# Reading an interface: a minibinder against a SAWADEE domain-containing protein

The target, from a Pentapetalae SAWADEE domain-containing protein: MEFEAKSARDGAWYDVATFLSHRSLETGDPEVLVRFSGFGPEEDEWVNVLKNVRQRSLPCESSECAAVLQGDLILCFQEGKEQALYFDARVLDAQRRRHDVRGCRCRFLVRYEHDQSEEIVPLRKICRRPETDYRLQQIHSGSTASMNAQKTGESEAPPAKIA

The starting binder, 70 residues long: QSDENLSPEELKALISSYMAERYGPELELWKKRAKRREESSESSAYYLFRTFFQLLHRSKGYKEFLKKLQ

Computed backbone of the complex, before any changes:
Amino acid sequence: MEFEAKSARDGAWYDVATFLSHRSLETGDPEVLVRFSGFGPEEDEWVNVLKNVRQRSLPCESSECAAVLQGDLILCFQEGKEQALYFDARVLDAQRRRHDVRGCRCRFLVRYEHDQSEEIVPLRKICRRPETDYRLQQIHSGSTASMNAQKTGESEAPPAKIA
Amino acid sequence: QSDENLSPEELKALISSYMAERYGPELELWKKRAKRREESSESSAYYLFRTFFQLLHRSKGYKEFLKKLQ
Repeated sequence: MEFEAKSARDGAWYDVATFLSHRSLETGDPEVLVRFSGFGPEEDEWVNVLKNVRQRSLPCESSECAAVLQGDLILCFQEGKEQALYFDARVLDAQRRRHDVRGCRCRFLVRYEHDQSEEIVPLRKICRRPETDYRLQQIHSGSTASMNAQKTGESEAPPAKIA
Repeated sequence: QSDENLSPEELKALISSYMAERYGPELELWKKRAKRREESSESSAYYLFRTFFQLLHRSKGYKEFLKKLQ
């Protein structure tokens, strides 16, 4: 399992290369010292393990656009004038479109949690969280619905062998 | 206890136990899917892309990078 951690410097999520130390405080949440991927020890941070460390988000493939629903928490690439980083965002709306040979054409209105700004983004800027994936798996498993009409690449396999 | 000299693998296991308590069955399904993706070169390219922009930000090189795209 790979991890990501939220940096206190900018509120963005960064890949964890390794954990260096753990501390439990009598008051407050436990903390872990994080080495970020691609950075040296000068960038190490103590982070709240319960709030600011999590399983690494998974980039969406074209076949997974149906898995991104209104209200979902996602990790989204925000390109700005001062920085381009991955921040938590909520999906406010999804505009479904037919895919073409190049992939998913859907568009998603998102609100970034750190600055409350809104942006319309394509699927390639979105990474999914475990909560979203598990919930959609349960919904689709119960209905056995097909996703073939909008797919241009690998998708969740049709549940042909679901009991 | 909290002052134990844990190895990186032991720390990873401890952090994973916090995640297992939070997610339960969701985490097991996610681990299976994430493992398959992490073995893919396409997923590796995404994570290298993330690291590149993180490095630009922390080195304060992002604005200079944007100028090169003009």

The binder spreads four helices across the target. Helix 1 covers a largely hydrophobic patch around target F3, F19 and V49. Helix 2 crosses target L58 and its charged neighbors E61, E64 and R128. Helix 3 meets target Y14, F39, F77 and Y86, and helix 4 rests against the target's G80–Q83 loop.

All structures and binding outcomes here are computed predictions, not measurements. Each step makes substitutions in the running best binder, and they carry forward only if the prediction improves.

## Step 1: S2T

Binder S2, in a loop, grazes target H22, R23 and S24. Given S2T, the binder will likely bind about as well as before, so the starting design stays. Threonine still only brushes target H22 and R23, probably too lightly for its extra methyl to matter.

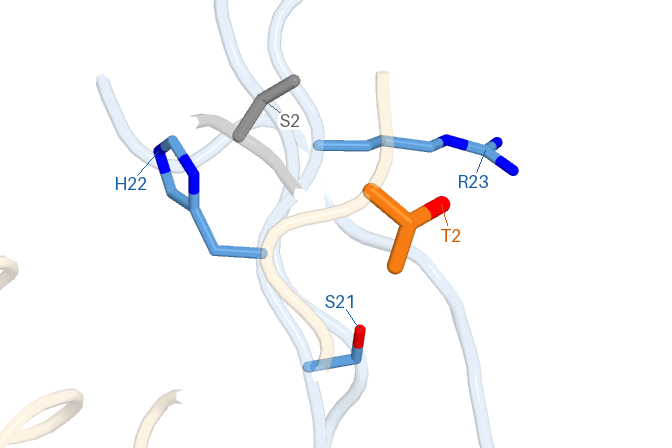
S2T near target S21, H22 and R23, with the old binder overlaid on the new pose, the old side chain gray, the new orange and target residues blue. Throughout, dashed lines are the polar contacts of just the one model drawn; the discussion ignores those that don't recur across predictions.

## Step 2: Y47E/H57R

In helix 3, Y47 lies against target R56 and P59 and hydrogen-bonds to the target's S57 backbone. Binder H57 hydrogen-bonds to target D10 and contacts Q83 and L85. All told, the Y47E/H57R variant is predicted to bind more weakly. It cannot be placed reliably on the target, so no structural explanation is safe.

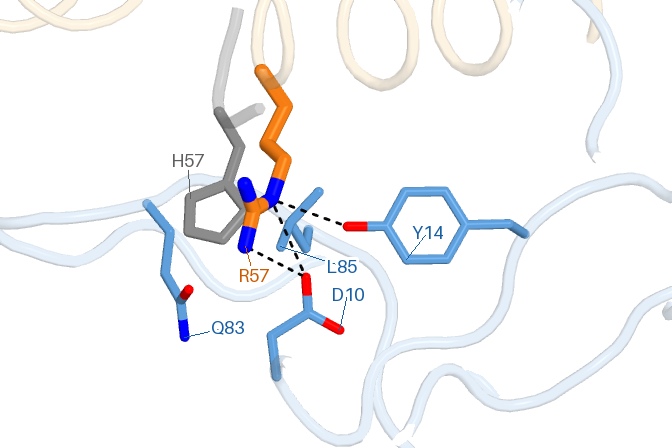
H57R with target D10, Y14, Q83 and L85.

## Step 3: I15V

I15, in helix 1, nestles among target F3, F19, V32 and V49. With I15V, the modeled complex seems more tightly bound, and this becomes the running best. Valine keeps those contacts except V32. Being one carbon smaller, it may let the helix settle more comfortably.

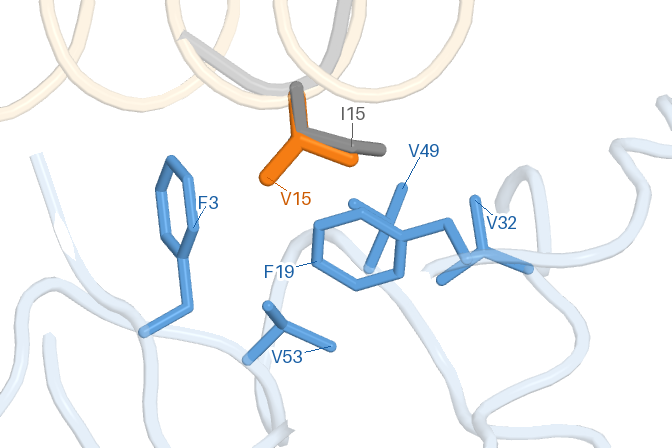
I15V among target F3, F19, V32 and V49.

## Step 4: R22E

R22, in helix 1, hydrogen-bonds to the backbone of target L50. With R22E, the binder is expected to bind less tightly. Glutamate finds no lasting partner, probably because it is shorter and cannot donate a hydrogen bond to a backbone carbonyl.

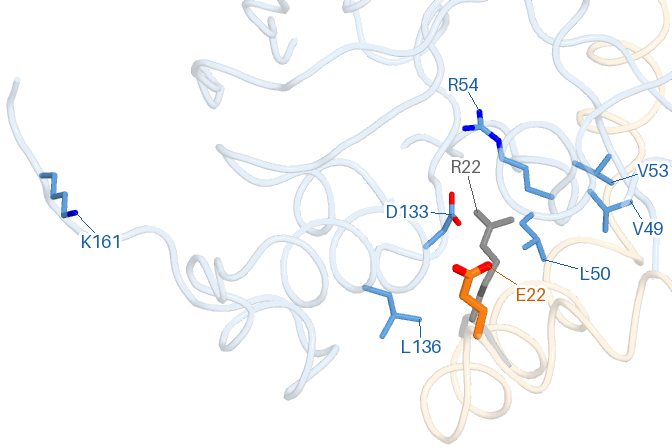
R22E with target V49, L50, V53 and R54.

## Step 5: F53R

F53, in helix 3, rests on target F77 and A84. If the binder is given F53R, it will likely bind the target worse. Arginine keeps target F77 and hydrogen-bonds to Y86, but loses A84, while binder F49 also leaves F77. The new polar bond apparently cannot repay the lost hydrophobic packing.

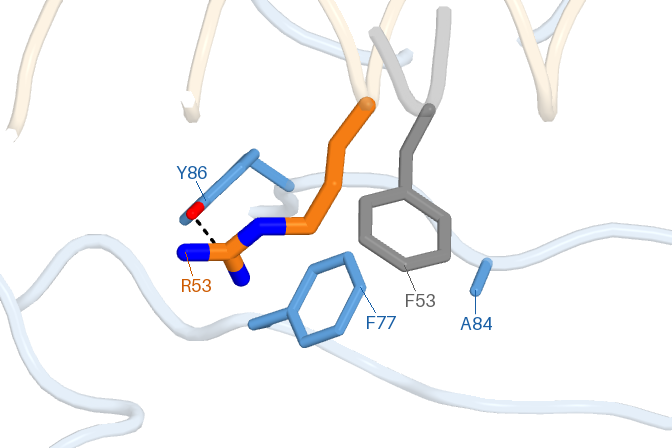
F53R with target F77, A84 and Y86.

## Step 6: T51I/K63S

T51, in helix 3, skims target D15, S37 and G38, while K63, in helix 4, forms a salt bridge with target E82. All told, the T51I/K63S variant is predicted to bind more weakly. Isoleucine remains marginal, and serine only brushes target K81. The lost bridge is a plausible cause, though neither substitution is tested alone.

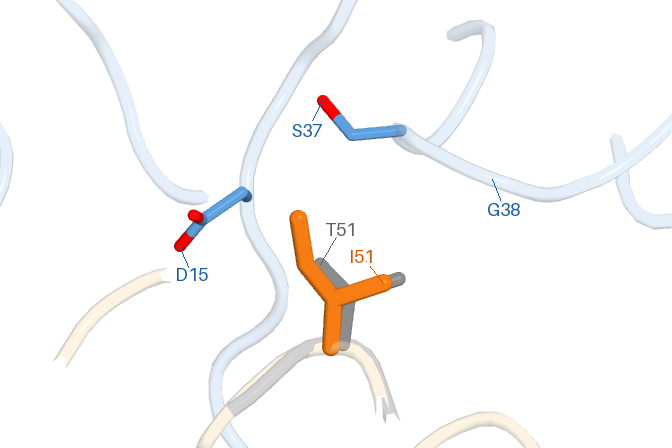
T51I with target D15, S37 and G38.

## Step 7: Y23L/F53A

Y23, in helix 1, contacts target Q55 and P130, and binder F53 covers target F77 and A84. With Y23L/F53A, the modeled complex seems more loosely bound. Leucine retains only target P130, and alanine only F77. Losing either ring could leave the surface less well filled.

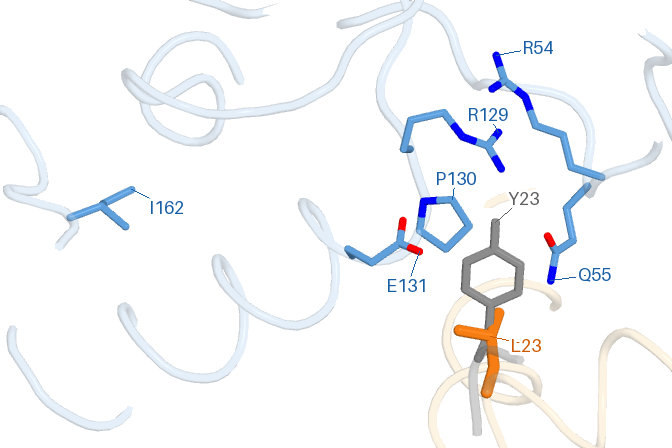
Y23L with target R54, Q55, P130 and E131.

## Step 8: R22K/Q54N

Binder R22 hydrogen-bonds to the target's L50 backbone. Q54, in helix 3, bonds to the target's W13 backbone and touches Y14 and F39. With R22K/Q54N, the binder is expected to bind more tightly, and both substitutions join the running best.

Lysine preserves the backbone bond that glutamate lost. Asparagine keeps target Y14 and F39, though not the W13 bond in this model. Elsewhere, binder K12 gains a salt bridge to target E2, and binder F49 reaches target Y86. The shorter side chains may improve seating, but their contributions cannot be separated.

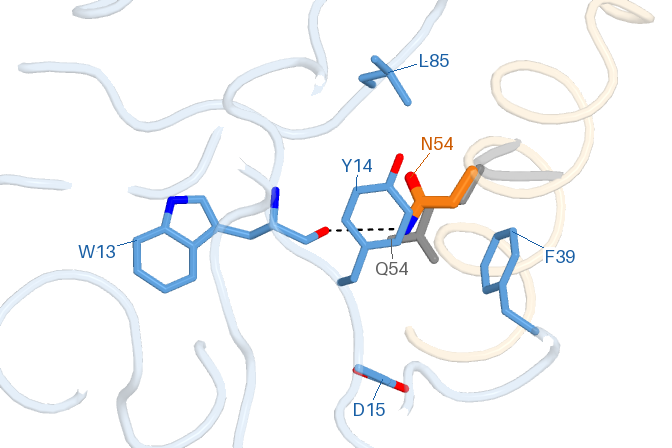
Q54N with target W13, Y14 and F39.

## Step 9: R37M

R37, in helix 2, lies along target L58 and forms salt bridges with E61 and E64, close to the target's like-charged R128. Given R37M, the binder will likely bind far worse. Methionine touches target L58, P59 and E61 but has no charge, suggesting that packing cannot replace those bridges.

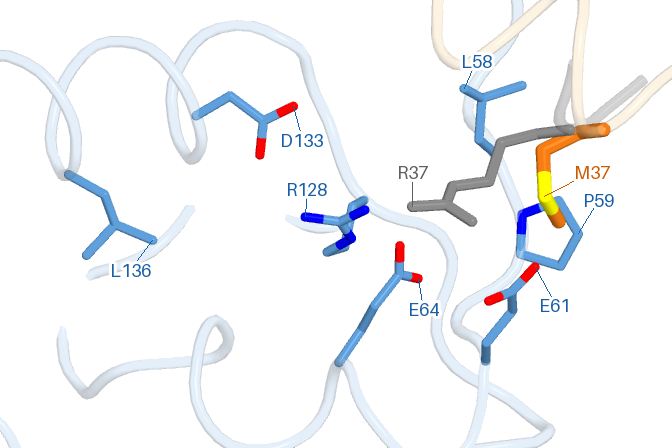
R37M with target L58, P59, E61 and E64.

## Step 10: F49V

F49, in helix 3, meets target F77 and Y86. All told, the F49V variant is predicted to bind more weakly. Valine makes no consistent contact, presumably being too short to reach these rings. Binder H57 also loses its hold on target D10.

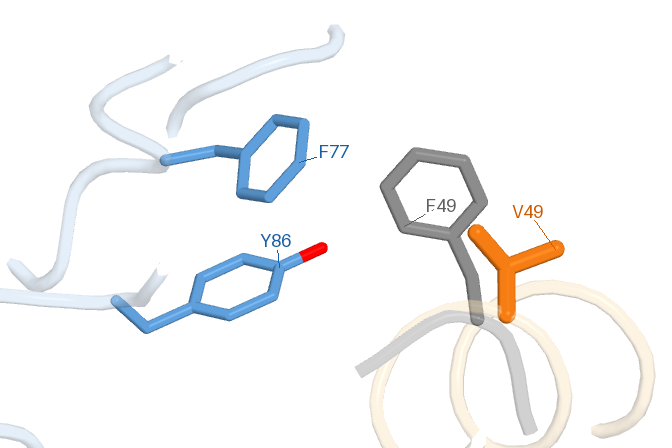
F49V with target F77 and Y86.

## Step 11: Y47F/Y62P

Binder Y47 touches target R56 and bonds to the S57 backbone. Y62, in helix 4, bonds to the target's G80 backbone and lines K81 through A84. With Y47F/Y62P, the modeled complex seems more loosely bound. Phenylalanine contacts target R56 and P59 but lacks the bonding hydroxyl, while proline disengages and may distort its helix. Either could be responsible.

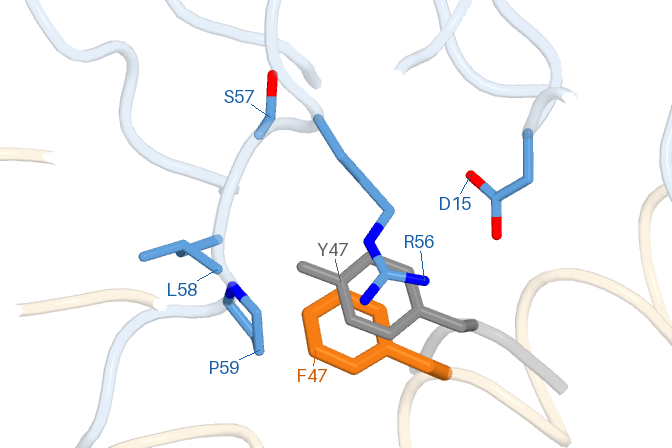
Y47F with target R56, S57 and P59.

## Step 12: M19P/Y46F

M19, in helix 1, lightly brushes target residues including F3, V49 and R54. Y46, in helix 3, sits against target P59, Y86 and C127. With M19P/Y46F, the binder is expected to bind far less tightly. Phenylalanine keeps the tyrosine's partners, whereas proline holds none, and binder K22 loses its bond to target L50. Proline disrupting helix 1 is the likelier cause, though it is not isolated.

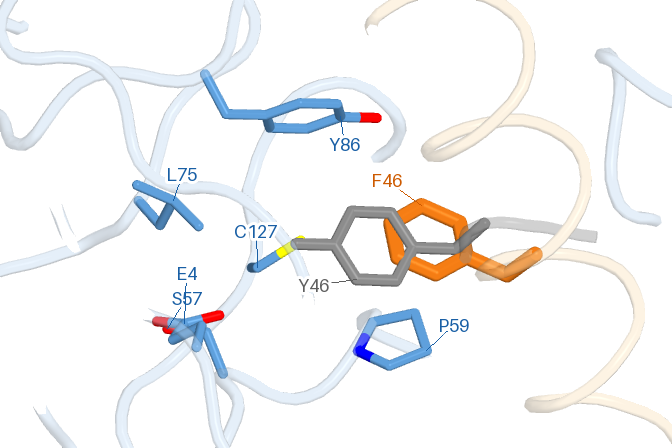
Y46F with target P59, Y86 and C127.

## Step 13: R33E

R33, in helix 2, leans on target D133 and Q137. If the binder is given R33E, it will likely bind the target far better, and this becomes the running best. Glutamate contacts target L58 and forms a salt bridge with R128. Replacing a positive charge with a negative one near that arginine apparently outweighs repulsion from target E64.

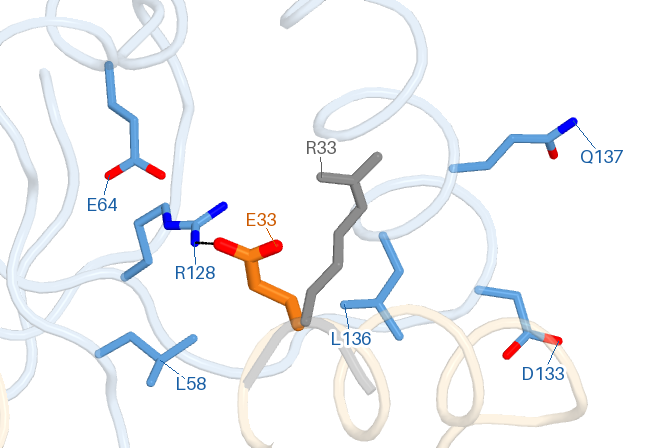
R33E with target L58, E64, R128 and D133.

## Step 14: L14F/E42V

L14, in helix 1, touches target H22, and E42, in helix 3, sits near the like-charged target E61. All told, the L14F/E42V variant is predicted to bind about the same and is not kept. Phenylalanine adds target P30 and V32, and valine meets target P59. Binder Y18, however, loses its hydrogen bond to target H22, so gains and losses may cancel.

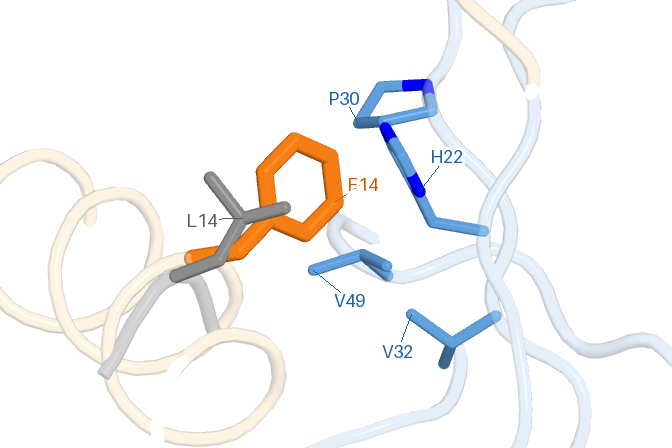
L14F with target H22, P30 and V32.

## Step 15: R37S/F53L

Binder R37 bridges to target E61 and E64, touches L58 and bonds to the P59 backbone. Binder F53 rests on target F77 and A84. With R37S/F53L, the modeled complex seems far more loosely bound. Serine keeps only target L58, and leucine only F77. The resemblance to R37M points to the lost bridges, although F53L may contribute.

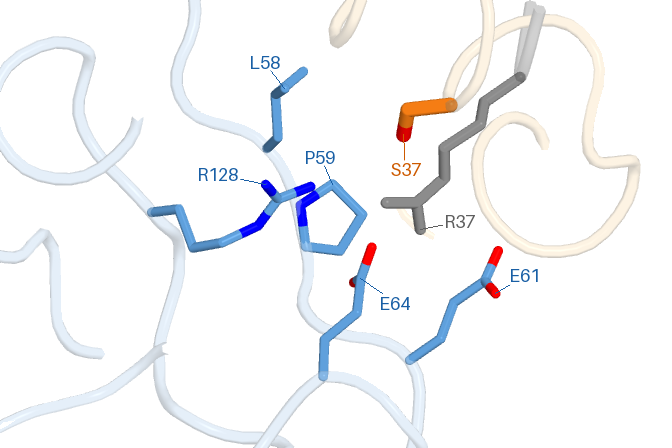
R37S with target L58, P59, E61 and E64.

## Step 16: L29I

L29, in helix 2, contacts target H140. With L29I, the binder is expected to bind about as tightly, so leucine stays. Isoleucine lets go of H140, which suggests that this contact contributes little.

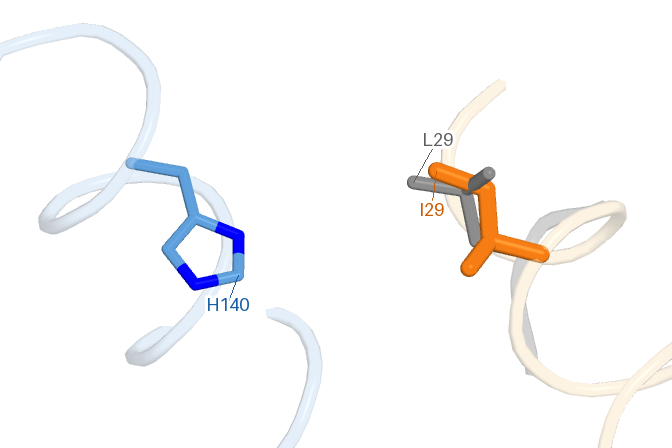
L29I with target H140.

## Step 17: V15F/L55F

Binder V15 sits against target F3 and F19, and L55, in helix 3, against target F39. Given V15F/L55F, the binder will likely bind far worse. Binder F55 keeps the same partner and F15 adds target V49 and V53, but binder K12, M19 and Y23 each lose a contact. A ring at position 15 may wedge helix 1 out of place, consistent with I15V, though L55F could share the blame.

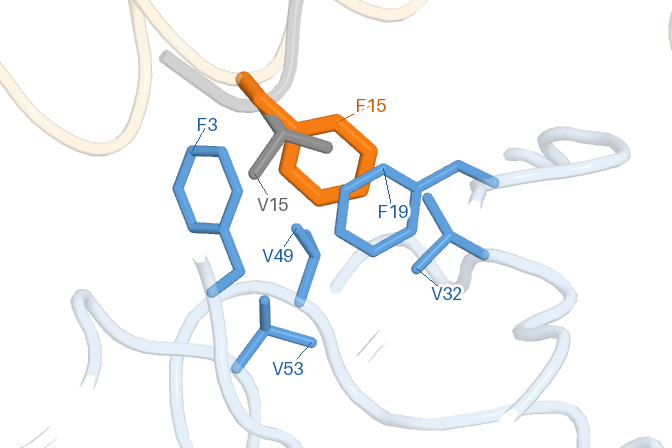
V15F among target F3, F19, V49 and V53.

## The overall best design

The overall best carries I15V/R22K/R33E/Q54N. Its interface is modeled with confidence, and it is predicted to bind far better than the start.

Its sequence: QSDENLSPEELKALVSSYMAEKYGPELELWKKEAKRREESSESSAYYLFRTFFNLLHRSKGYKEFLKKLQ

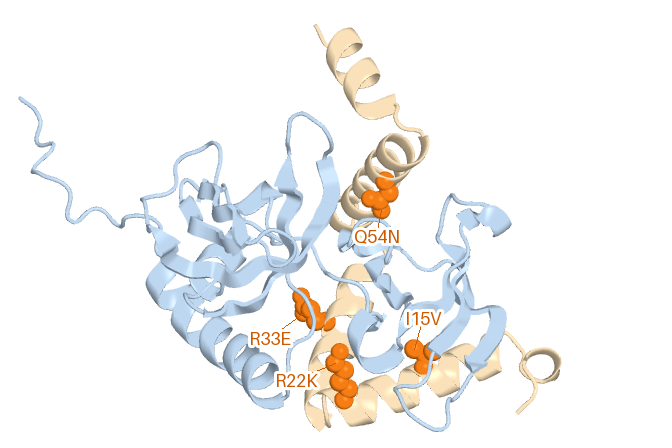
The final complex, with the target pale blue, the binder pale orange and side chains that differ from the start as orange spheres.

## What this target wants

The predictions favor matched charges on binder helix 2: glutamate at 33 for target R128, and arginine at 37 for target E61 and E64. On helix 1, they favor a compact hydrophobic residue at 15 and a hydrogen-bond donor at 22, where lysine does well together with asparagine at 54.

They also favor aromatic rings at binder 49 and 53, facing target F77, A84 and Y86. Binder Y23, Y47, H57, Y62 and K63 seem worth keeping, though that evidence comes only from paired substitutions. Binder positions 2, 14, 29 and 42 tolerate the changes tried.

The models argue against removing the positive charge at 37, placing an acid at 22, shrinking 49 or charging 53. Less directly, they warn against proline within helix 1 and bulk at 15, where extra local contacts may cost the neighboring residues theirs.